Researcher: The target is horse uteroglobin: EICQSFADIIQGLFLGTPASFEAAVEPFKPDADMKAATTQLKTLVDFLPKNTKDSILKLMDKIAKSPLCA

The starting antibody Fv, numbered sequentially along each chain, is: VH: QVQLQQSGPRLVRPSQTLSLTCAISGDSITSSSVVWNWIRQSPSRGLEWLGYTYYTNQWKNDYAVSVKSRITVNPDTSRNQFTLQLNSVTPEDTALYYCARELSKPSENYWGQGTLVTVSS VL: QSALTQPASVSGSPGQSITISCTGTSSDIGTGGYVSWYQQHPDKAPKVLLYYVDKRPSGVSSRFSGSKSGNTASLTISGLQAEDQADYHCSSISKSEAGVFGGGTKLTVL

Predicted starting complex, target first:
């Protein structure tokens, strides 16, 4: 089963604001390069068409609920 | 259940400092994943985001450009609350002030009851 | 000063559908899915009606739907009812500010 904190990170990446996403990742103590990379990723995700983001989120949900993630 | 309880004066004189408090119950002000906001609402300007604070291994703040020179948002961990301080107020700062809890899941966002502050002589 | 433009008011009769627009720029509405809508009844705090353009929180009627095209987001209310009479606010973020709101729209149910 996938960690709930990771599922929350994926939700924040696609659905959250940049500030709330930064807040959600900070407990995992990202270094400066990790912060820069995830900020760039957030920017790229925010430019994706909505139907593309919706399809990715649906797949992420299927993965998280799969027996293969046990 | 999370609740936000607002308090503070309802009347402030021009040039003075407006101070409002938002007390938190059912959550910790140092909770990760939470951004603590102040927003105000007036008939002429509508809803207006003012600023936020949030905690990681340190406190971080950001403020709206329109008020950045006059505003401070301060956390108080011992009382589990955060405050808005707006200096040098004018009648244009008359508004209904809200504190709000923002999560990375926006469906769980929650606003306080609001405090009407009038700035007049 | 509102960064997002909404009509000041809209009206409709019970049973009709109405749409409220929210227009911004490529640096706010035109970015990813941060568009939220808030419903505010008189003397009440705003409540989240929609987030991520078109997602409904638990307990929000399917009569409320949202969409976005270019720099304009839209809230559609179908099957208009008397209790829908309220103020409606859109919001997003911009490159320069963590939160921006529209000027609000007063919906009158005739």
């Amino acid at each position: 089963e996938i960690c709930q904190s990771f599922a929350d990170i994926i939700q924040g990446l696609f659905l959250g604001t940049p500030a709330s996403f930064e807040a959600a990742v900070e407990p995992f103590k990202p270094d400066a390069d990790m912060k820069a990379a995830t900020t760039q990723l957030k920017t790229l995700v925010d430019f994706l068409p909505k139907n593309t983001k919706d399809s990715i989120l649906k797949l992420m949900d299927k993965i998280a609920k799969s027996p293969l993630c046990a | 259940q999370v609740q936000l309880q607002q308090s503070g004066p309802r009347l402030v004189r021009p040039s003075q400092t407006l101070s409002l408090t938002c007390a938190i119950s059912g959550d910790s002000i140092t909770s990760s994943s939470v951004v603590w906001n102040w927003i105000r609402q007036s008939p002429s300007r509508g809803l207006e985001w003012l600023g936020y604070t949030y905690y990681t291994n340190q406190w971080k703040n950001d403020y709206a450009v329109s008020v950045k020179s006059r505003i401070t948002v301060n956390p108080d961990t011992s009382r589990n609350q955060f405050t808005l301080q707006l200096n040098s107020v004018t009648p244009e700062d008359t508004a209904l002030y809200y504190c709000a809890r923002e999560l990375s899941k926006p469906s769980e966002n929650y606003w306080g009851q609001g405090t009407l502050v009038t700035v007049s002589s | 000063q509102s960064a997002l433009t909404q009509p000041a008011s809209v009206s409709g009769s019970p049973g009709q559908s109405i749409t409220i627009s929210c227009t911004g720029t490529s640096s706010d509405i035109g970015t990813g899915g941060y568009v939220s809508w808030y419903q505010q009844h008189p003397d009440k705090a705003p409540k989240v009606l929609l987030y991520y353009v078109d997602k409904r929180p638990s307990g929000v009627s399917s009569r409320f739907s949202g969409s976005k095209s270019g720099n304009t987001a839209s809230l559609t209310i179908s099957g208009l009812q008397a209790e829908d009479q309220a103020d409606y606010h859109c919001s997003s973020i911009s490159k320069s500010e963590a939160g921006v709101f529209g000027g609000g729209t007063k919906l009158t149910v005739l």

Modeller: None of these binders has been made or assayed, so all structures and outcomes are predictions.

Researcher: What does L:Y34F do? This CDR-L1 tyrosine lies against target Gly16 and Asp46, and hydrogen-bonds to Lys42 and Asp46.

Modeller: Predicted affinity increases slightly, and the variant becomes the running best. Phenylalanine gives up the hydrogen bonds but keeps the packing and also reaches target Leu15. The hydroxyl's bonds may not repay the cost of stripping water from these polar groups.

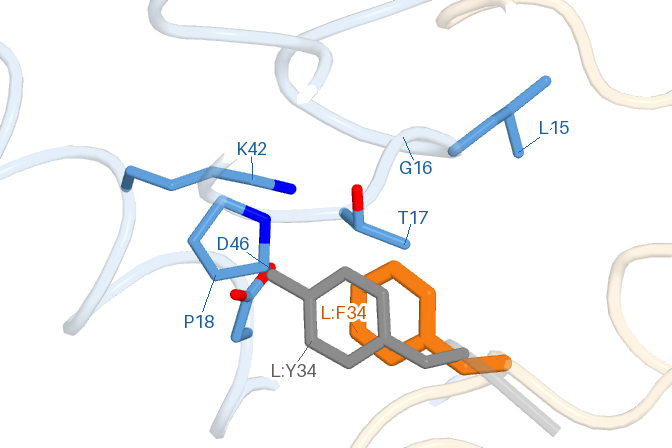
L:Y34F, old side chain gray and new orange, with target Leu15, Gly16, Lys42 and Asp46 in blue. Only one of the repeated predictions is pictured each time, with dashes for its possible hydrogen bonds; some don't hold up in repeat predictions, and the text doesn't count them.

Researcher: And L:G32N/L:Y52H? L:Gly32 shares a backbone hydrogen bond with target Asp46, while L:Tyr52 in CDR-L2 rests on target Leu15, Lys50 and Lys53.

Modeller: Computed binding is about unchanged, so the pair is not kept. The asparagine only grazes Asp46. The histidine hydrogen-bonds with Leu15 and Lys50 but no longer packs against the lysines, so gains and losses may cancel.

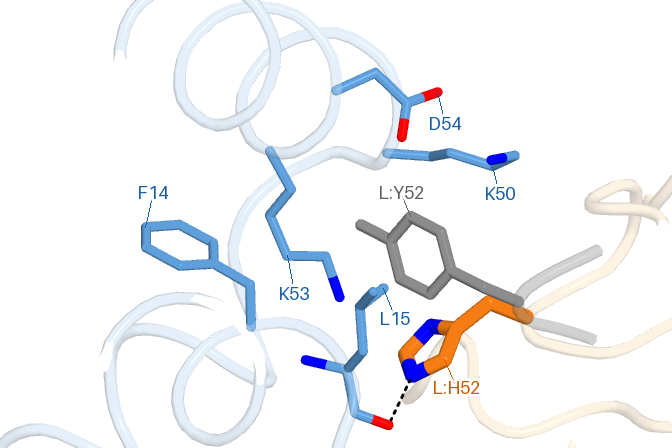
L:Y52H beside target Leu15, Lys50 and Lys53.

Researcher: L:Thr31 in CDR-L1 touches target Phe47. How does L:T31I fare?

Modeller: It scores below the running best and is dropped. No reliable bound arrangement emerges, so contacts cannot explain the decline.

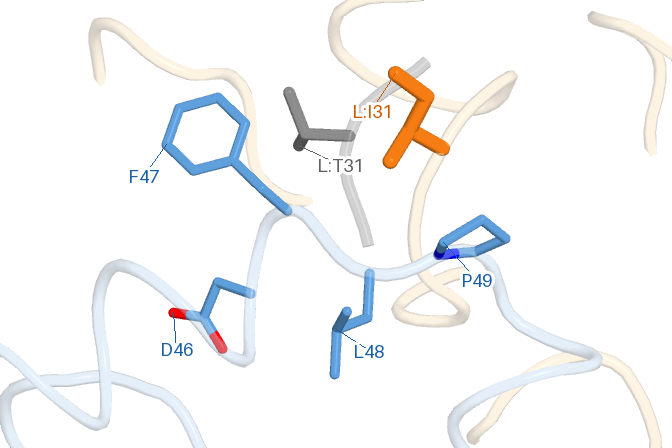
L:T31I near target Asp46 and Phe47.

Researcher: What about H:S104L, where the CDR-H3 serine sits against target Ser20?

Modeller: It is predicted to be tolerated, without gain, so serine stays. Leucine keeps that contact and extends to target Gly12, but contacts shift elsewhere, and the extra nonpolar surface seems to bring little overall.

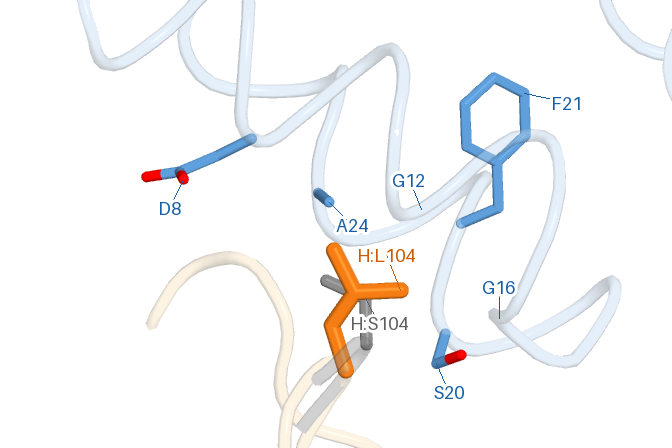
H:S104L with target Gly12 and Ser20.

Researcher: H:Ser32 in CDR-H1 meets target Pro27. What happens with H:S32I?

Modeller: Predicted affinity decreases slightly, and the running best stands. Isoleucine covers target Glu26 as well as Pro27, while the backbone bond from L:Gly32 to target Asp46 disappears. A hydrophobic group may be a poor neighbour for the glutamate.

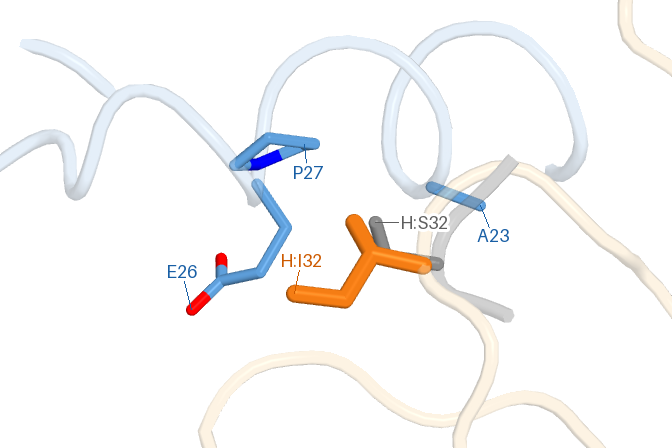
H:S32I next to target Glu26 and Pro27.

Researcher: How about L:G33N/L:K95S? L:Gly33 just brushes target Lys53, and L:Lys95 in CDR-L3 leans on target Phe47.

Modeller: The variant scores level with the running best and is set aside. Asparagine lies against target Lys50, while serine finds no lasting partner. With hydrogen bonds also rearranged elsewhere, this looks like an even trade.

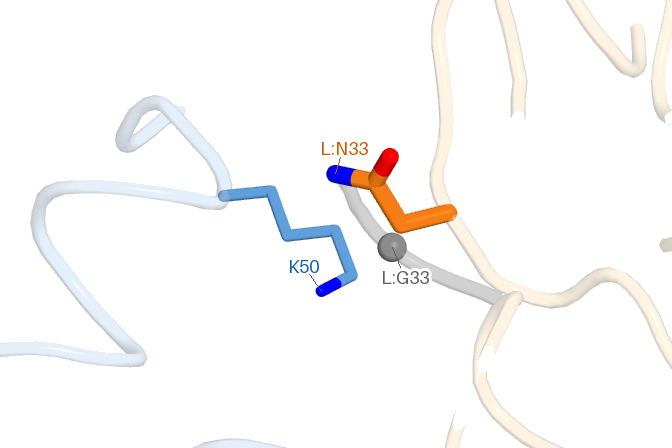
L:G33N beside target Lys50.

Researcher: What of H:V34T/L:T31V? H:Val34 makes marginal contact with target Ala23, and L:Thr31 touches target Phe47.

Modeller: Predicted affinity holds about steady, and neither is adopted. H:Thr34 remains peripheral, and L:Val31 loses steady contact with the target. That suggests the Phe47 contact contributes little.

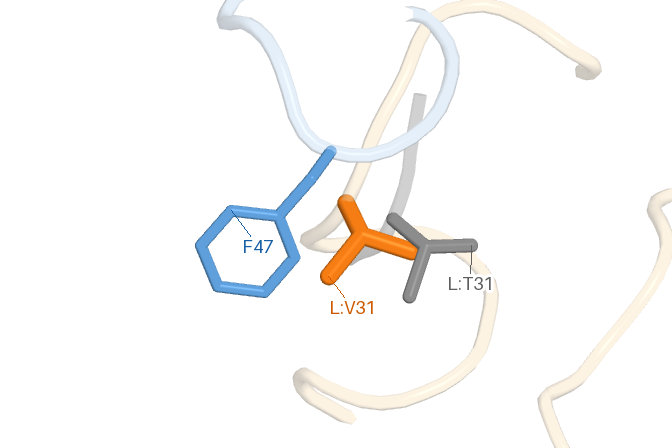
L:T31V with target Phe47.

Researcher: In CDR-H2, H:Tyr52 covers target Ala19. What does H:Y52V do?

Modeller: It is predicted to bind more weakly, so tyrosine stays. The complex cannot be placed with confidence, but valine is plausibly too short to replace a ring lying over a small alanine.

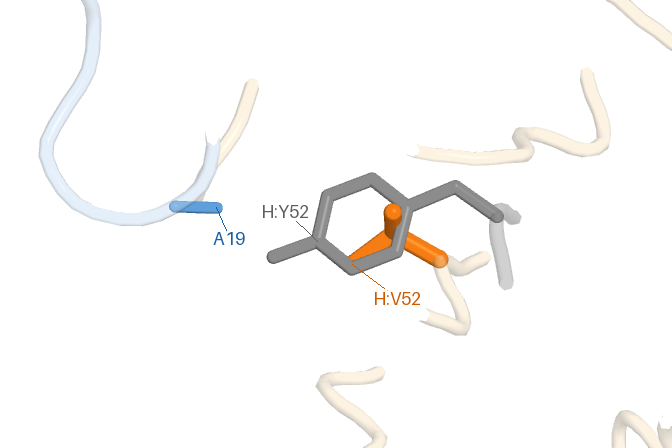
H:Y52V near target Ala19.

Researcher: And H:S33I, at the CDR-H1 serine that rests on target Ala24?

Modeller: Computed binding goes down sharply, and the substitution is discarded. There is no dependable structure to inspect. One possibility is that a branched side chain cannot fit so close to the target helix.

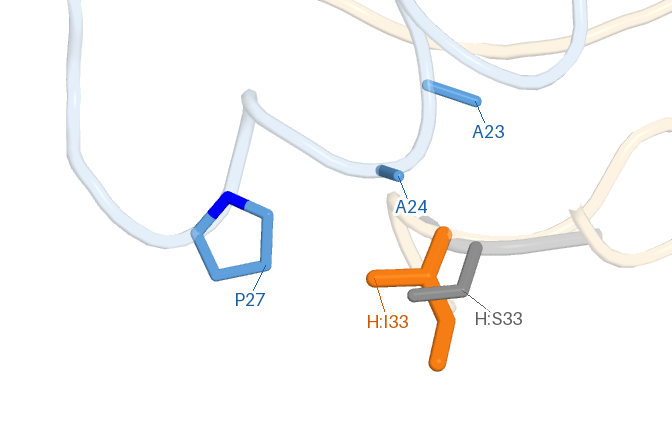
H:S33I with target Ala23, Ala24 and Pro27.

Researcher: L:Gly33 makes only glancing contact with target Lys53. What comes of L:G33D?

Modeller: It is predicted to bind more tightly, and joins L:Y34F in the running best. Aspartate forms a salt bridge with Lys53 and packs against target Lys50. L:Tyr52 gains packing and a hydrogen bond to the backbone of target Phe14, although L:Gly32 loses its backbone bond. Negative charge beside two lysines is the likely benefit, since the earlier pair containing neutral asparagine here gives no gain.

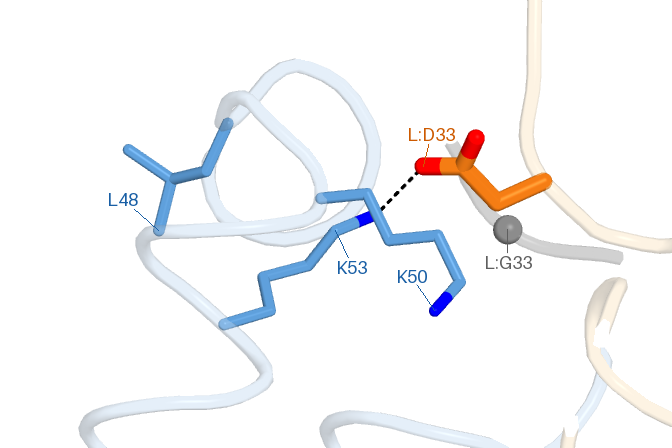
L:G33D beside target Lys50 and Lys53.

Researcher: What does the reversion L:F34Y do in this setting? The phenylalanine now contacts target Gly16, Thr17 and Asp46.

Modeller: Predicted affinity decreases, so phenylalanine remains. Tyrosine hydrogen-bonds to target Lys42, Asp46 and the Gly16 backbone, but L:Tyr52 lets go of target Phe14, and H:Lys105 loses its salt bridge to target Asp8. Accommodating the hydroxyl may cost more than its bonds return.

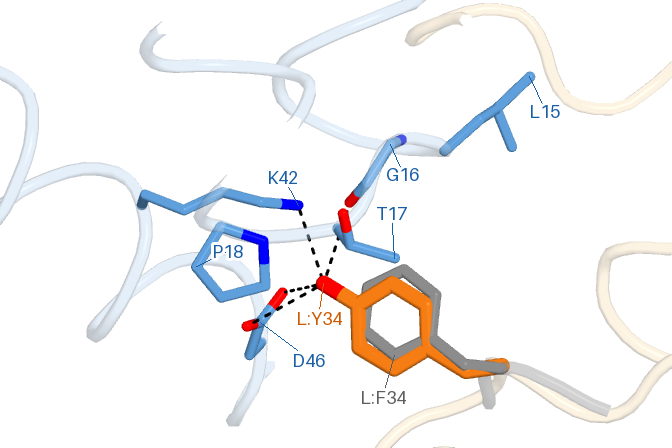
L:F34Y among target Gly16, Thr17, Lys42 and Asp46.

Researcher: How does H:N57G/L:K55R fare? H:Asn57 in CDR-H2 skims target Glu26 and Lys35. L:Lys55 in CDR-L2 touches target Leu15, pairs with target Asp54 and sits near the like-charged target Lys50.

Modeller: Computed binding goes up, and both enter the running best. The glycine backbone hydrogen-bonds to Glu26. Arginine keeps the Leu15 contact and the salt bridge without the close approach to Lys50. Either a more flexible loop or reduced repulsion could be responsible, and the two cannot be separated here.

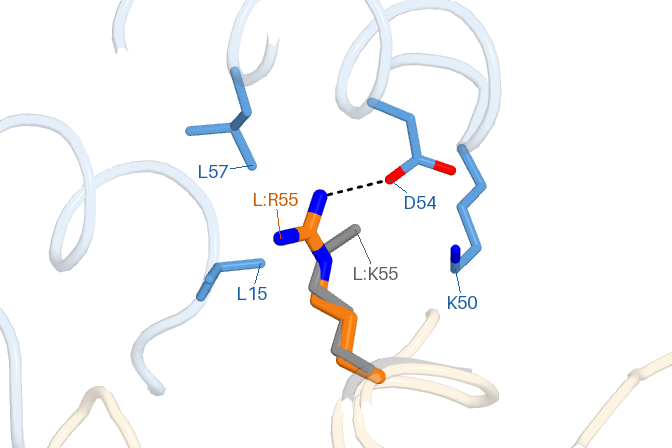
L:K55R with target Leu15, Lys50 and Asp54.

Researcher: What about H:S33V? The serine now has a backbone hydrogen bond with target Ala23, besides touching Ala24.

Modeller: It is predicted to be damaging and is not kept. Valine still meets Ala24, but the Ala23 bond is gone, even as neighbouring H:Ser32 gains contacts. Together with isoleucine, this suggests that branching next to the backbone disturbs the loop's fit on the helix.

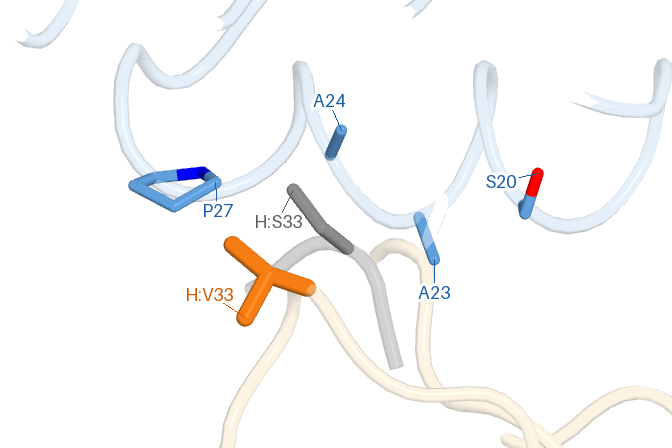
H:S33V next to target Ala23 and Ala24.

Researcher: And L:F34Y/L:I93V? L:Phe34 lies on target Gly16, Thr17 and Asp46, while L:Ile93 in CDR-L3 scarcely reaches Thr17.

Modeller: The pair scores below the running best and is dropped. Valine stays marginal. Tyrosine again bonds to target Lys42 and Asp46, while L:Tyr52 loses hydrogen bonds and L:Arg55 its salt bridge. Given its result alone, tyrosine is the likelier cause.

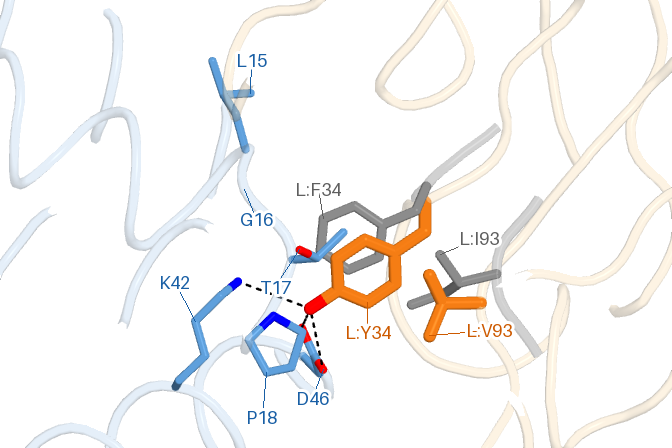
L:F34Y/L:I93V with target Thr17, Pro18, Lys42 and Asp46.

Researcher: L:Asp54 forms a salt bridge with target Lys50 but also lies near the target's own Asp54. What does L:D54W do?

Modeller: It is predicted to be severely damaging, so aspartate stays. The bound geometry is too uncertain to read. Tryptophan cannot form the salt bridge, and its bulk probably suits this charged patch poorly.

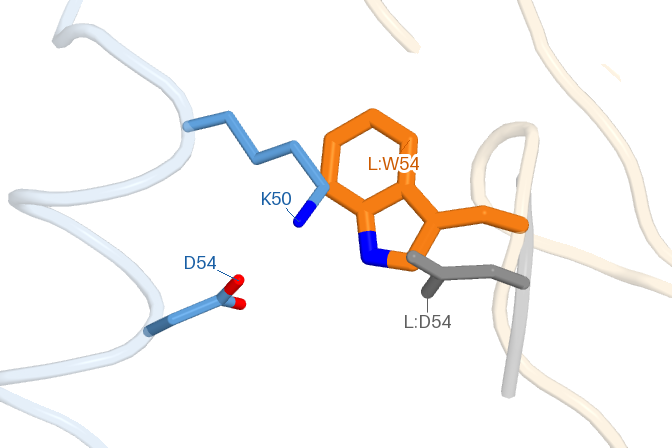
L:D54W near target Lys50 and Asp54.

Researcher: What happens with L:T31I/L:I93V? L:Thr31 now has no stable target contact, and L:Ile93 grazes target Thr17.

Modeller: The pair is predicted to be tolerated, with no gain, and is not adopted. L:Ile31 reaches target Phe47, L:Val93 stays marginal, and other contacts come and go. Why L:T31I does harm earlier but not here is unclear, as both the background and the accompanying substitution differ.

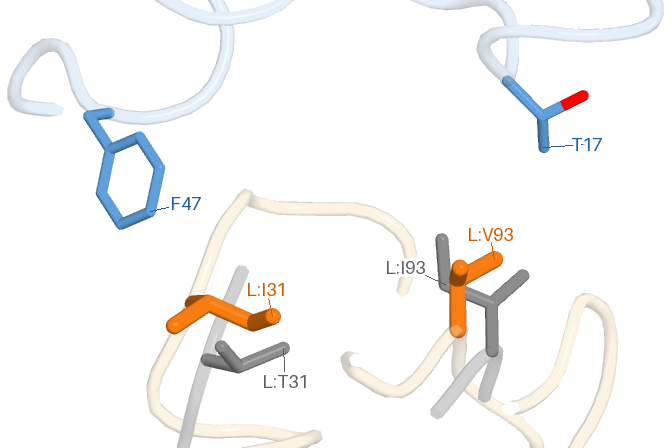
L:T31I/L:I93V with target Thr17 and Phe47.

Researcher: How about L:R55H? The arginine touches target Leu15 and pairs with target Asp54.

Modeller: It is predicted to bind more weakly, and arginine is retained. Histidine keeps the Leu15 contact but not the salt bridge, probably because it is shorter and mostly uncharged.

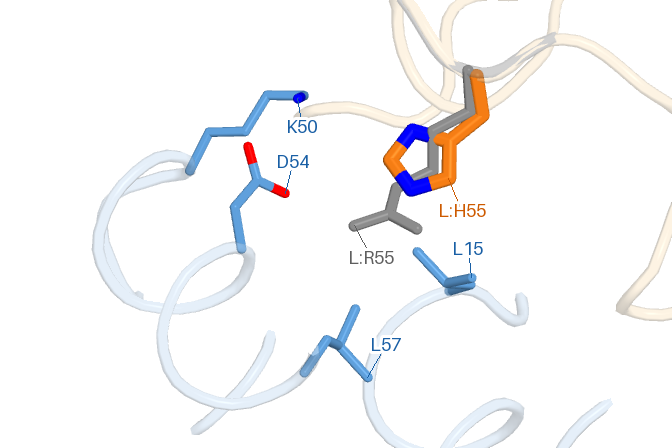
L:R55H beside target Leu15 and Asp54.

Researcher: Which design is best overall?

Modeller: The one carrying H:N57G/L:G33D/L:Y34F/L:K55R. It scores far above the starting design, with moderate confidence in its predicted interface. Its sequence is: VH: QVQLQQSGPRLVRPSQTLSLTCAISGDSITSSSVVWNWIRQSPSRGLEWLGYTYYTGQWKNDYAVSVKSRITVNPDTSRNQFTLQLNSVTPEDTALYYCARELSKPSENYWGQGTLVTVSS VL: QSALTQPASVSGSPGQSITISCTGTSSDIGTGDFVSWYQQHPDKAPKVLLYYVDRRPSGVSSRFSGSKSGNTASLTISGLQAEDQADYHCSSISKSEAGVFGGGTKLTVL

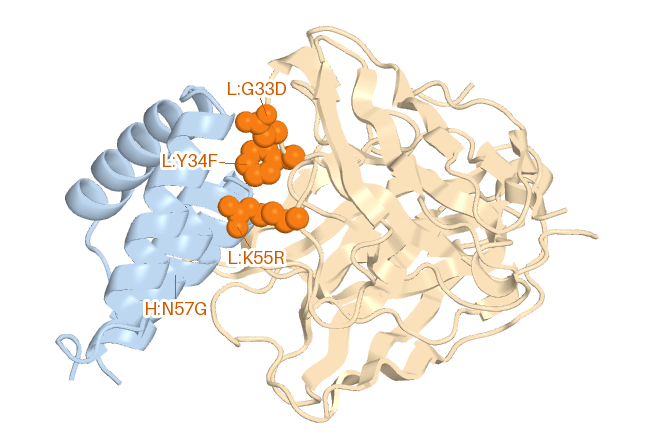
The final complex, target pale blue and binder pale orange, with side chains that differ from the start as orange spheres.

Researcher: What does this target want from a binder?

Modeller: The predictions favor matched charges on the light chain: L:Asp33 and L:Asp54 facing target Lys53 and Lys50, and a long, positive side chain such as L:Arg55 facing target Asp54. They also favor aromatic packing, with phenylalanine rather than tyrosine at L:34 over target Gly16, Thr17 and Asp46, and H:Tyr52 over target Ala19. L:Tyr52 covers target Phe14 and Leu15, though histidine is tolerated there within a pair.

On the heavy chain, they favor small H:Ser33 against target Ala23 and Ala24. H:Gly57 bonds to target Glu26, but its predicted benefit is seen only together with L:Arg55. H:Tyr54 and H:Lys60 make polar contacts with target Glu22, although no variant probes them.

The predictions argue against branched hydrophobic residues at H:33, shrinking H:Tyr52 to valine, and giving up the CDR-L2 salt bridges. Extra hydrophobic bulk at H:32, H:104 or L:31 brings no computed gain, and additional hydrogen bonds do not by themselves mean tighter predicted binding.